Nanobody design against a Microbacteriaceae acylphosphatase

The target was an acylphosphatase from Microbacteriaceae. Its site comprised a helix bearing Gln57, Arg58, Gln61 and His62, a loop including Pro65 and Tyr66, and a strand from Ala68 to Val74.

Target sequence: MKRVHIIVTGTVQGVGFRYATKAEAERLGVTGWVRNVGSDRVEAEVQGDDDRVDEMQRWLQHGPPYAAVERINVGDAAIVDGEERFRILRTE

Starting nanobody: QVQLQESGGGLVQSGGSLRLSCAASRNISDFDIFGWYRQAPGNQRELVASITSSGSTNYVDSVKGRFTISRDIAENTVYLQMNSLNPEDTAVYYCKGGLKEGGNYEFYWGKGTQVTVSS

Here is the predicted structure of the unmutated complex.
Amino acid sequence: MKRVHIIVTGTVQGVGFRYATKAEAERLGVTGWVRNVGSDRVEAEVQGDDDRVDEMQRWLQHGPPYAAVERINVGDAAIVDGEERFRILRTE
Amino acid sequence: QVQLQESGGGLVQSGGSLRLSCAASRNISDFDIFGWYRQAPGNQRELVASITSSGSTNYVDSVKGRFTISRDIAENTVYLQMNSLNPEDTAVYYCKGGLKEGGNYEFYWGKGTQVTVSS
């Protein structure tokens, strides 16, 4: 089990990115959250089995069809005990 | 530096086929994902197909059954086979590659190749 902090930069707002991220996270059985940041970024934390978190990171490289991802920054994050869902947070 | 170059575009009649190629200046086995995108005049650029390092593929609904993404490690090339083309497939097609360097993912785009499907 691991948790990662992710910043996705590019044409990633106004293209359904957050909702698609939540849907994919639920399909993979990972928990965490996603939100918009500024005008060109999406921020997420993703937690689950190592394989599933890796698969989530691969999906984030393309996102939904109208997104154009230009960069992804990944860092480690501390495990959150008892996290049971993936949520969309308000924009920062 | 990573460079991607598309080729194989052109003019084709409706119902025809084309194969697009994407050559990379770096070993394509180093990439986590490749994608083909297209942009018609007045439209947003859209993902058409993607292939991961594990061989998993994804397609937009409008091309399923007609387009196939593949890679050939020996030729160091990513392909998009496009069959049963129709005028709505007319667009500039772009290759995109993503790879992890230094713990982060970097993405590279080709300059595009024009595909024009006449009725």
């Amino acid at each position: 089990m691991k948790r990662v902090h992710i910043i996705v930069t590019g044409t990633v707002q106004g293209v359904g990115f957050r909702y698609a991220t939540k849907a994919e996270a639920e399909r993979l059985g990972v928990t965490g959250w996603v939100r918009n940041v500024g005008s060109d970024r999406v921020e997420a934390e993703v937690q689950g089995d190592d394989d599933r978190v890796d698969e989530m990171q691969r999906w984030l490289q393309h996102g939904p069809p109208y997104a154009a991802v230009e960069r992804i920054n990944v860092g480690d994050a501390a495990i959150v005990d008892g996290e049971e869902r993936f949520r969309i947070l308000r924009t920062e | 530096q990573v460079q991607l170059q598309e080729s194989g575009g052109g003019l084709v009649q409706s119902g025809g086929s084309l194969r697009l190629s994407c050559a990379a200046s770096r070993n394509i086995s180093d990439f986590d994902i490749f994608g083909w995108y297209r942009q018609a005049p007045g439209n947003q650029r859209e993902l058409v197909a993607s292939i991961t390092s594990s061989g998993s593929t994804n397609y937009v609904d409008s091309v399923k059954g007609r387009f196939t993404i593949s890679r050939d490690i020996a030729e160091n090339t990513v392909y998009l086979q496009m069959n049963s083309l129709n005028p709505e497939d007319t667009a500039v097609y772009y290759c995109k590659g993503g790879l992890k360097e230094g713990g982060n993912y970097e993405f590279y785009w080709g300059k595009g190749t024009q595909v024009t499907v006449s009725s």

Numbering is sequential along each chain, rather than by an antibody scheme. All structures and binding effects were computed, and none was tested experimentally.

Initially, the binder's CDR3 loop lay along the target strand, with Tyr105 and Phe107 also reaching the target's Gln61. Binder framework residues Gln44, Glu46 and Leu47 covered the target's His62, Pro65 and Tyr66. A script chose the mutations, always in the binder, and each variant was built from and compared with the baseline, the best design so far.

1. Against the target, the Tyr105Trp/Glu106Tyr/Phe107Tyr form was predicted to perform far worse than the baseline. In CDR3, Tyr105 had packed against the target's Gln61, Ile72 and Val74, and Phe107 against its Gln61 and Val69 through Ile72, while Glu106 only grazed its Arg71. The variant could not be placed reliably, so its contacts were unknown. All three new residues were aromatic, suggesting that a ring alone did not ensure a fit.

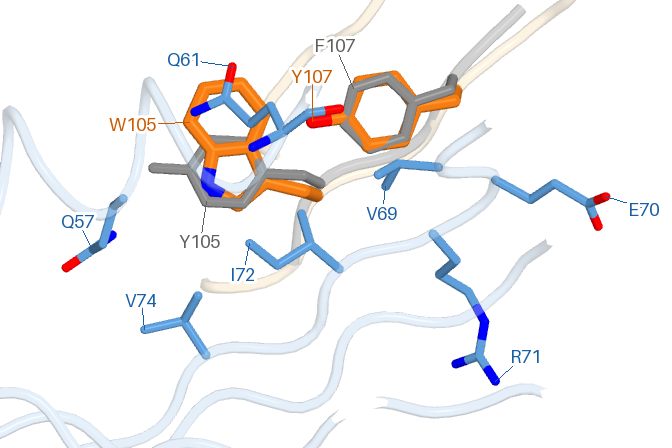
Phe107Tyr and Tyr105Trp near target Gln61, Ile72 and Val74, with old side chains gray, new ones orange and target residues blue. In every panel, a dashed line is a polar contact in that particular model; the text goes by what most predictions agree on, which may be fewer bonds.

2. With Asn104Ser/Tyr105Leu/Phe107Val, the binder was expected to bind much less avidly. In CDR3, Asn104 had hydrogen-bonded to the target's Asn73 and Val74 backbone, and the two rings had spanned helix and strand. No dependable binding arrangement emerged. Leucine and valine are hydrophobic but lack a broad, flat face, so lost packing was one plausible cause.

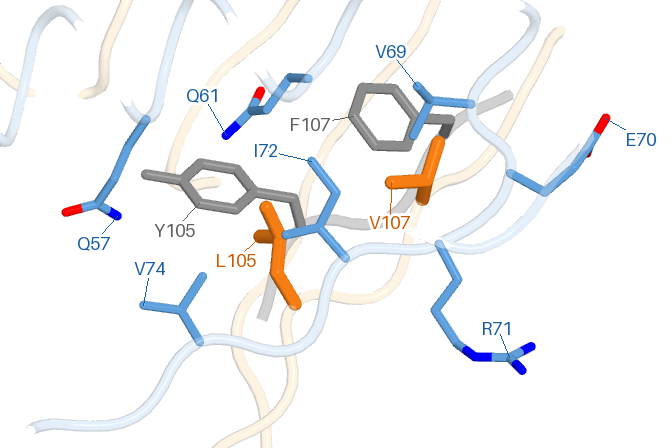
Tyr105Leu and Phe107Val beside target Gln61, Val69 and Ile72.

3. Versus the baseline, Asp32Thr/Asn58Asp/Lys100Arg was predicted to be a much stronger binder. In CDR1, Asp32 had only brushed the target's Gln61, whereas Thr32 hydrogen-bonded to it. Binder position 58 in CDR2 stayed marginal to the target's His62, and Arg100 in CDR3 lightly touched its Gln57 and Val74, where lysine had made no lasting contact. The binder's Glu106 gained packing on target Arg71, while its Glu46, Lys96 and Asn104 lost hydrogen bonds to target Tyr66, the Gln61 backbone and Asn73, respectively. A neutral hydroxyl may have suited the Gln61 amide, but no mutation could be credited alone. All three were carried forward.

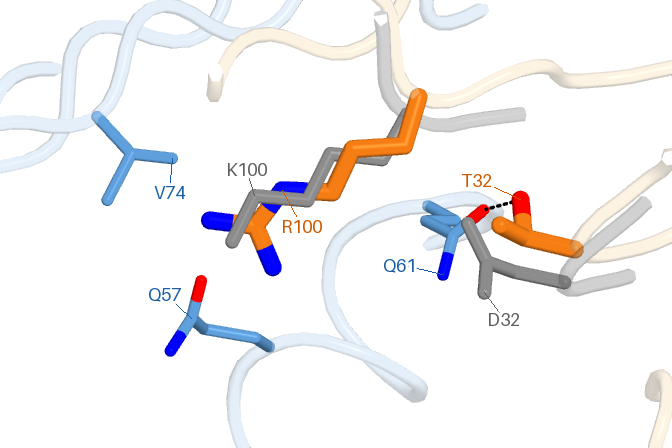
Asp32Thr and Lys100Arg with target Gln57, Gln61 and Val74.

4. The Thr32Asn/Glu101Asp/Asn104Leu form performed far worse than the baseline in the prediction. Thr32 had supplied the hydrogen bond to target Gln61, Glu101 in CDR3 had no stable contact, and Asn104 had packed on target Asn73 and bonded to the Val74 backbone. The variant's position on the target was uncertain. Asparagine differs from threonine in reach and geometry and may have missed Gln61, although the other mutations could also have contributed.

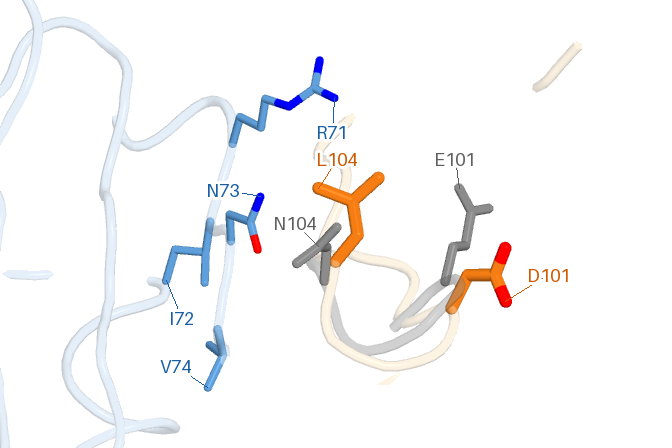
Asn104Leu and Glu101Asp with target Arg71, Asn73 and Val74.

5. With Asp58Met/Tyr105Asp/Glu106Asp, predicted binding became much less avid. The binder's Asp58 had been peripheral, but Tyr105 had covered the target's Ile72 and Val74, and Glu106 had formed a salt bridge with its Arg71. No credible complex resulted. Putting a carboxylate in place of a ring beside hydrophobic residues was probably costly, and the shorter acid at 106 may have fallen short of the arginine.

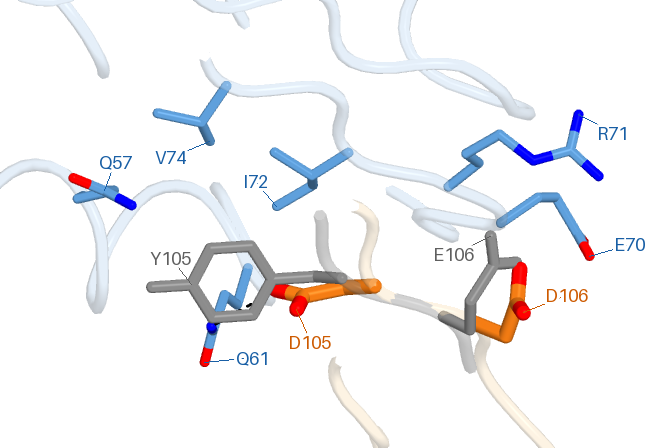
Tyr105Asp and Glu106Asp near target Arg71, Ile72 and Val74.

6. Versus the baseline, Thr32Ser/Phe107Asn was probably a much weaker binder, according to the model. Both original residues had engaged the target's Gln61, and Phe107 had also lain along its strand. The new contacts could not be established. Serine retained a hydroxyl, whereas asparagine replaced a large nonpolar ring with a small amide, making position 107 the likelier source of the loss.

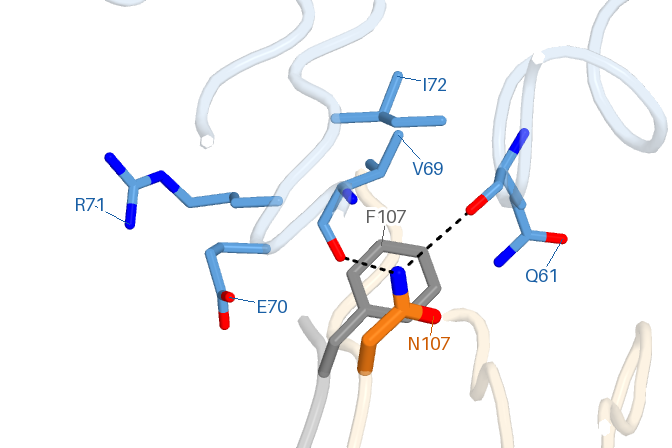
Phe107Asn beside target Gln61 and Val69 through Ile72.

7. Against the target, the Ser50Trp/Gly103Ala/Phe107Trp form was computed to perform far worse than the baseline. Ser50 in CDR2 had skimmed the target's His62, and Gly103 in CDR3 its Val74. The model settled on no reliable orientation. Every mutation added bulk, so crowding, including in the space Phe107 had filled, was a possible explanation.

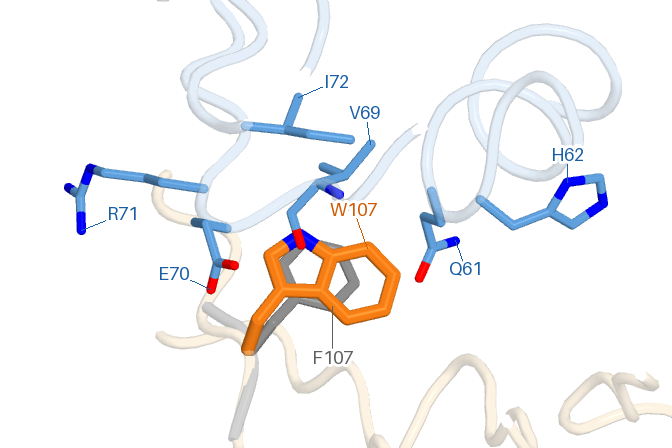
Phe107Trp near target Gln61, Val69 and Ile72, with the variant laid onto the earlier design's pose.

8. With Ser50Asp/Asn104Asp/Tyr105Phe, the binder was expected to hold the target much less avidly. Ser50 had been marginal, while Asn104 and Tyr105 had both gripped the target strand. The binding geometry was unresolved. Phenylalanine preserved the ring, but the variant lost a hydroxyl there and gained two negative charges, which are costly to bury without partners. These effects could not be separated.

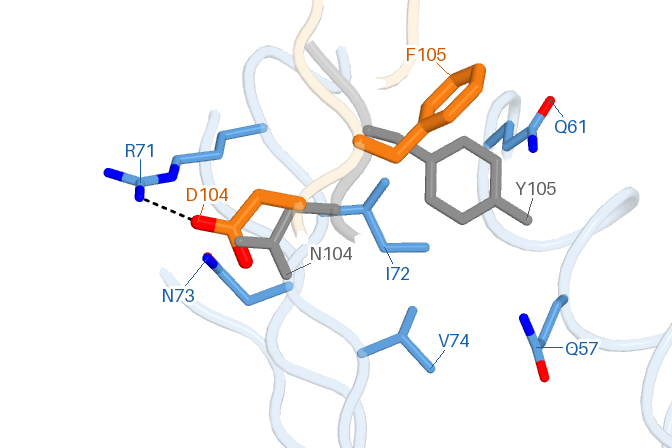
Tyr105Phe and Asn104Asp with target Gln57, Ile72 and Asn73.

9. Versus the baseline, Phe31Tyr/Asn104Leu was predicted to be the stronger binder. Position 31 in CDR1 made no persistent contact before or after. Leu104 gave up asparagine's contacts with target Asn73 and Val74 and packed on target Arg71, whose long aliphatic stem can suit a nonpolar neighbor; Glu106 lost its packing there. The binder's Gly103 and Phe107 gained backbone-to-backbone hydrogen bonds with target Val74 and Glu70, respectively, and its Tyr105 gained a hydrogen bond to target Gln57. Closer pairing of CDR3 with the strand may have explained the gain, though neither mutation was tested alone. Leu104 had also appeared in variant 4, suggesting that its companions there were responsible for that loss. Both mutations were carried forward.

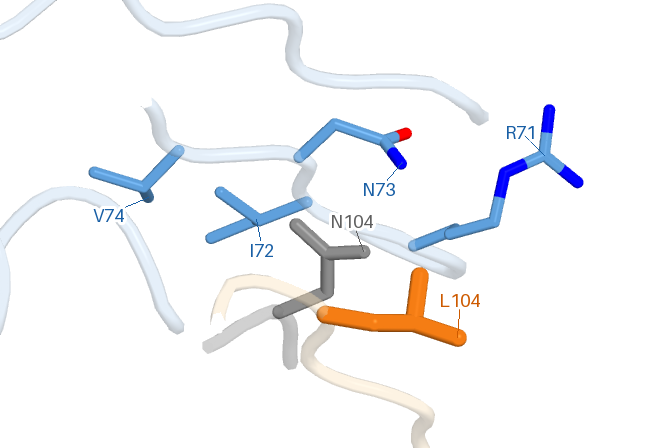
Asn104Leu alongside target Arg71 through Val74.

10. The Leu104Ile/Phe107Asn form was predicted to perform far worse than the baseline. Ile104 still packed on target Arg71. Asn107 kept the backbone pairing with target Glu70 and hydrogen-bonded to the backbones of Gln61 and Val69, but the ring's packing disappeared. The binder's Lys96 switched its bond from the target's Val69 backbone to that of Gln61, its Trp109 lost a bond to target Glu70, and its Glu106 regained packing on target Arg71. New polar contacts apparently could not replace the buried ring.

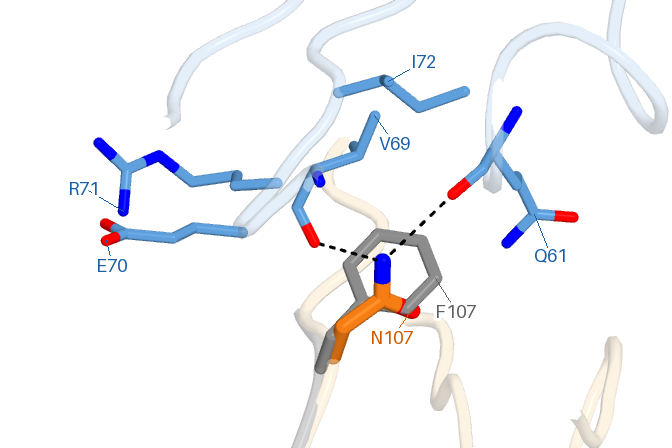
Phe107Asn with target Gln61, Val69 and Glu70.

11. With Ile33Gly/Thr52Asn/Gly103Ser, modeled binding was much less avid. In CDR1, Ile33 had packed on target Gln61, which glycine scarcely reached. In CDR2, Asn52 packed on target Arg58, which threonine had only grazed, and Ser103 preserved the backbone bond to target Val74. The binder's Tyr37 gained a hydrogen bond to target His62, its Ser50 packed on that histidine, and its Val60 on target Pro65. These additions may have been outweighed by removing the isoleucine side chain.

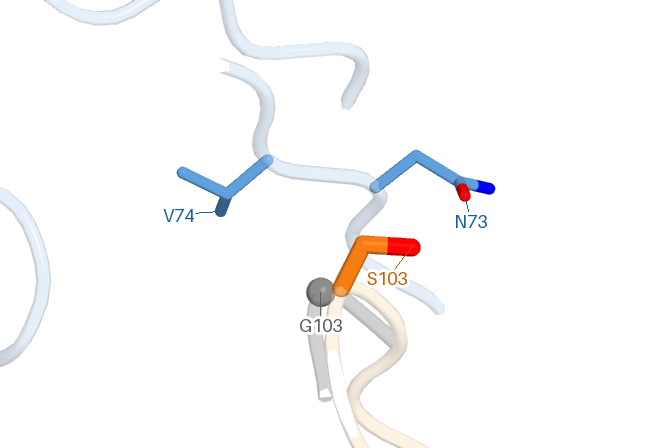
Gly103Ser next to target Asn73 and Val74.

12. Versus the baseline, Ser50His/Thr52Trp was expected to be a much weaker binder. The small CDR2 residues had only skirted the target helix, whereas His50 packed on target His62 and Trp52 on target Arg58 and His62. The contacts did not explain the loss, and more packing was evidently no guarantee of a better prediction.

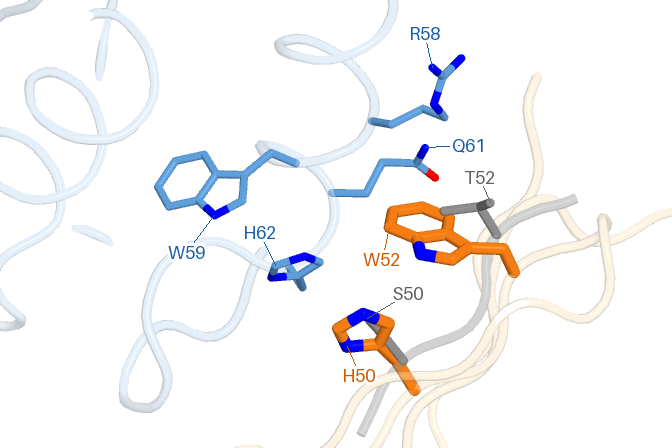
Thr52Trp and Ser50His near target Arg58, Trp59 and His62.

13. Against the target, the Ser50Asn/Tyr105Gln/Phe107Tyr form was predicted to perform far worse than the baseline. Ser50 had made little contact, but Tyr105 had combined packing with a hydrogen bond to target Gln57, and Phe107 had bridged helix and strand. No trustworthy placement was found. Glutamine can hydrogen-bond but presumably could not reproduce the ring's packing, and the added hydroxyl at 107 may have been unwelcome.

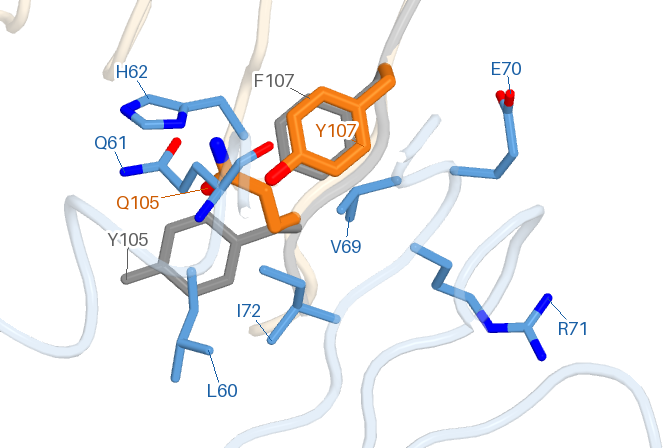
Phe107Tyr and Tyr105Gln near target Gln61, Val69 and Ile72, with the variant superimposed on the earlier design's pose.

14. With Lys96Tyr/Arg100Asp, the binder was expected to bind much less avidly. In CDR3, Lys96 had hydrogen-bonded to the target's Val69 backbone, while Arg100 lightly touched its Gln57. The variant's docking remained uncertain. A flexible lysine suits a backbone carbonyl, which a rigid tyrosine may not have reached, though the charge reversal at 100 could also have mattered.

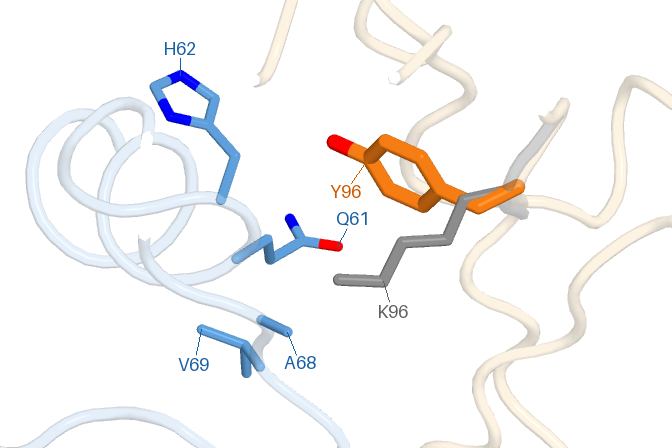
Lys96Tyr near target Gln61, Ala68 and Val69, with the variant placed on the earlier design's pose.

15. Versus the baseline, Ser50Arg/Phe107Leu was a much weaker binder in the model. Ser50 had sat at the edge of target His62, and Phe107 had packed across the target's Gln61 and strand. No convincing complex was obtained. Leucine may have underfilled the ring's space, or the long, charged arginine may have fitted poorly beside the histidine.

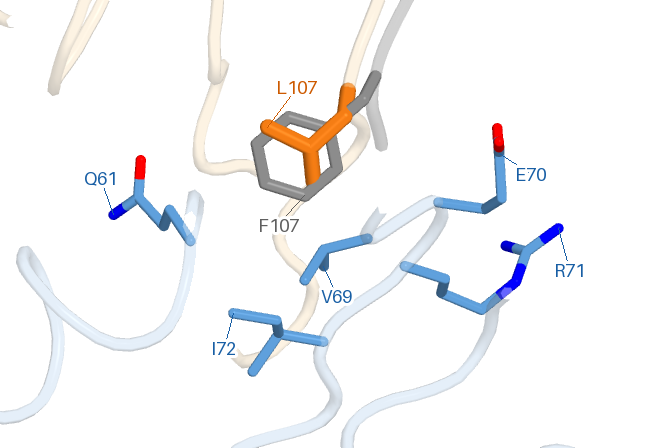
Phe107Leu with target Gln61, Val69 and Ile72.

16. The Thr52Tyr/Asp58Leu/Phe107Tyr form was computed to perform far worse than the baseline. The binder's Thr52 and Asp58 had only brushed the target's Arg58 and His62, respectively, while Phe107 had been central. The new interface could not be defined. Tyr107 had also accompanied the losses in variants 1 and 13, consistent with a hydroxyl being poorly accommodated there, although it never appeared alone.

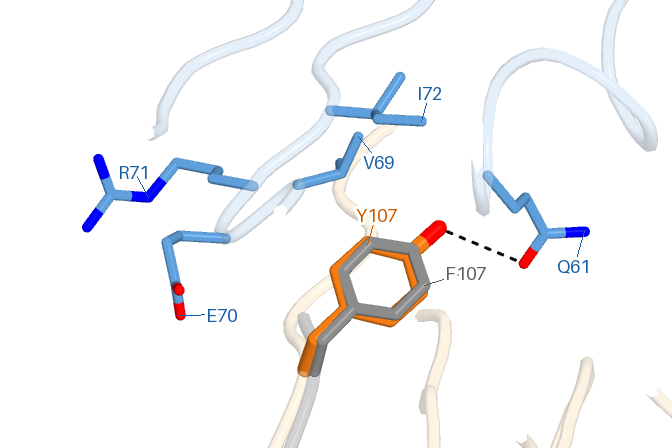
Phe107Tyr beside target Gln61 and Val69 through Ile72.

The best design was variant 9, carrying Phe31Tyr/Asp32Thr/Asn58Asp/Lys100Arg/Asn104Leu. It was predicted to bind far better than the starting nanobody, and its interface was modeled with confidence.

Final sequence: QVQLQESGGGLVQSGGSLRLSCAASRNISDYTIFGWYRQAPGNQRELVASITSSGSTDYVDSVKGRFTISRDIAENTVYLQMNSLNPEDTAVYYCKGGLREGGLYEFYWGKGTQVTVSS

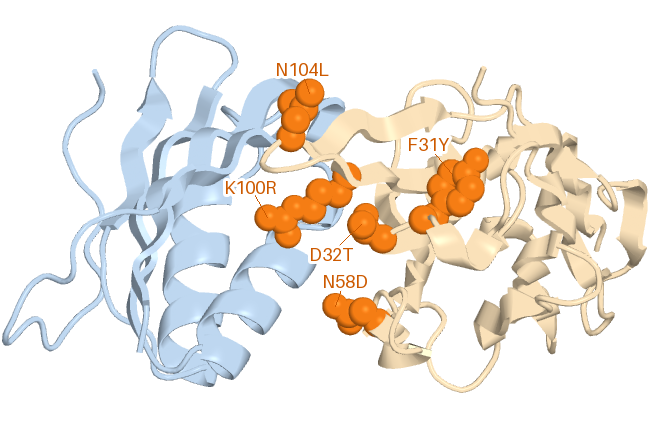
The whole final complex, with the target pale blue, the binder pale orange and side chains differing from the start as orange spheres.

For this target, the predictions favored a CDR3 that paired its backbone with the target's Glu70, Ile72 and Val74, using binder positions 107, 105 and 103. They favored Phe107 and Tyr105 as rings spanning strand and helix, with Tyr105 also bonding to target Gln57, and accommodated nonpolar Leu104 against target Arg71. The target's Gln61 was met by a hydrogen-bonding Thr32 and a hydrophobic Ile33. The binder's Lys96 and Trp109 supplied hydrogen bonds to the target's Val69 backbone and Glu70, while its Gln44, Glu46 and Leu47 covered the target's His62, Pro65 and Tyr66.

The predictions disfavored every variant that replaced Tyr105 or Phe107, even with another aromatic residue, or enlarged the binder's Ser50, Thr52 or Gly103. Variants that replaced its Thr32, Ile33 or Lys96 also fared badly. Because mutations always came in groups, these preferences were inferences, best supported at positions 105 and 107.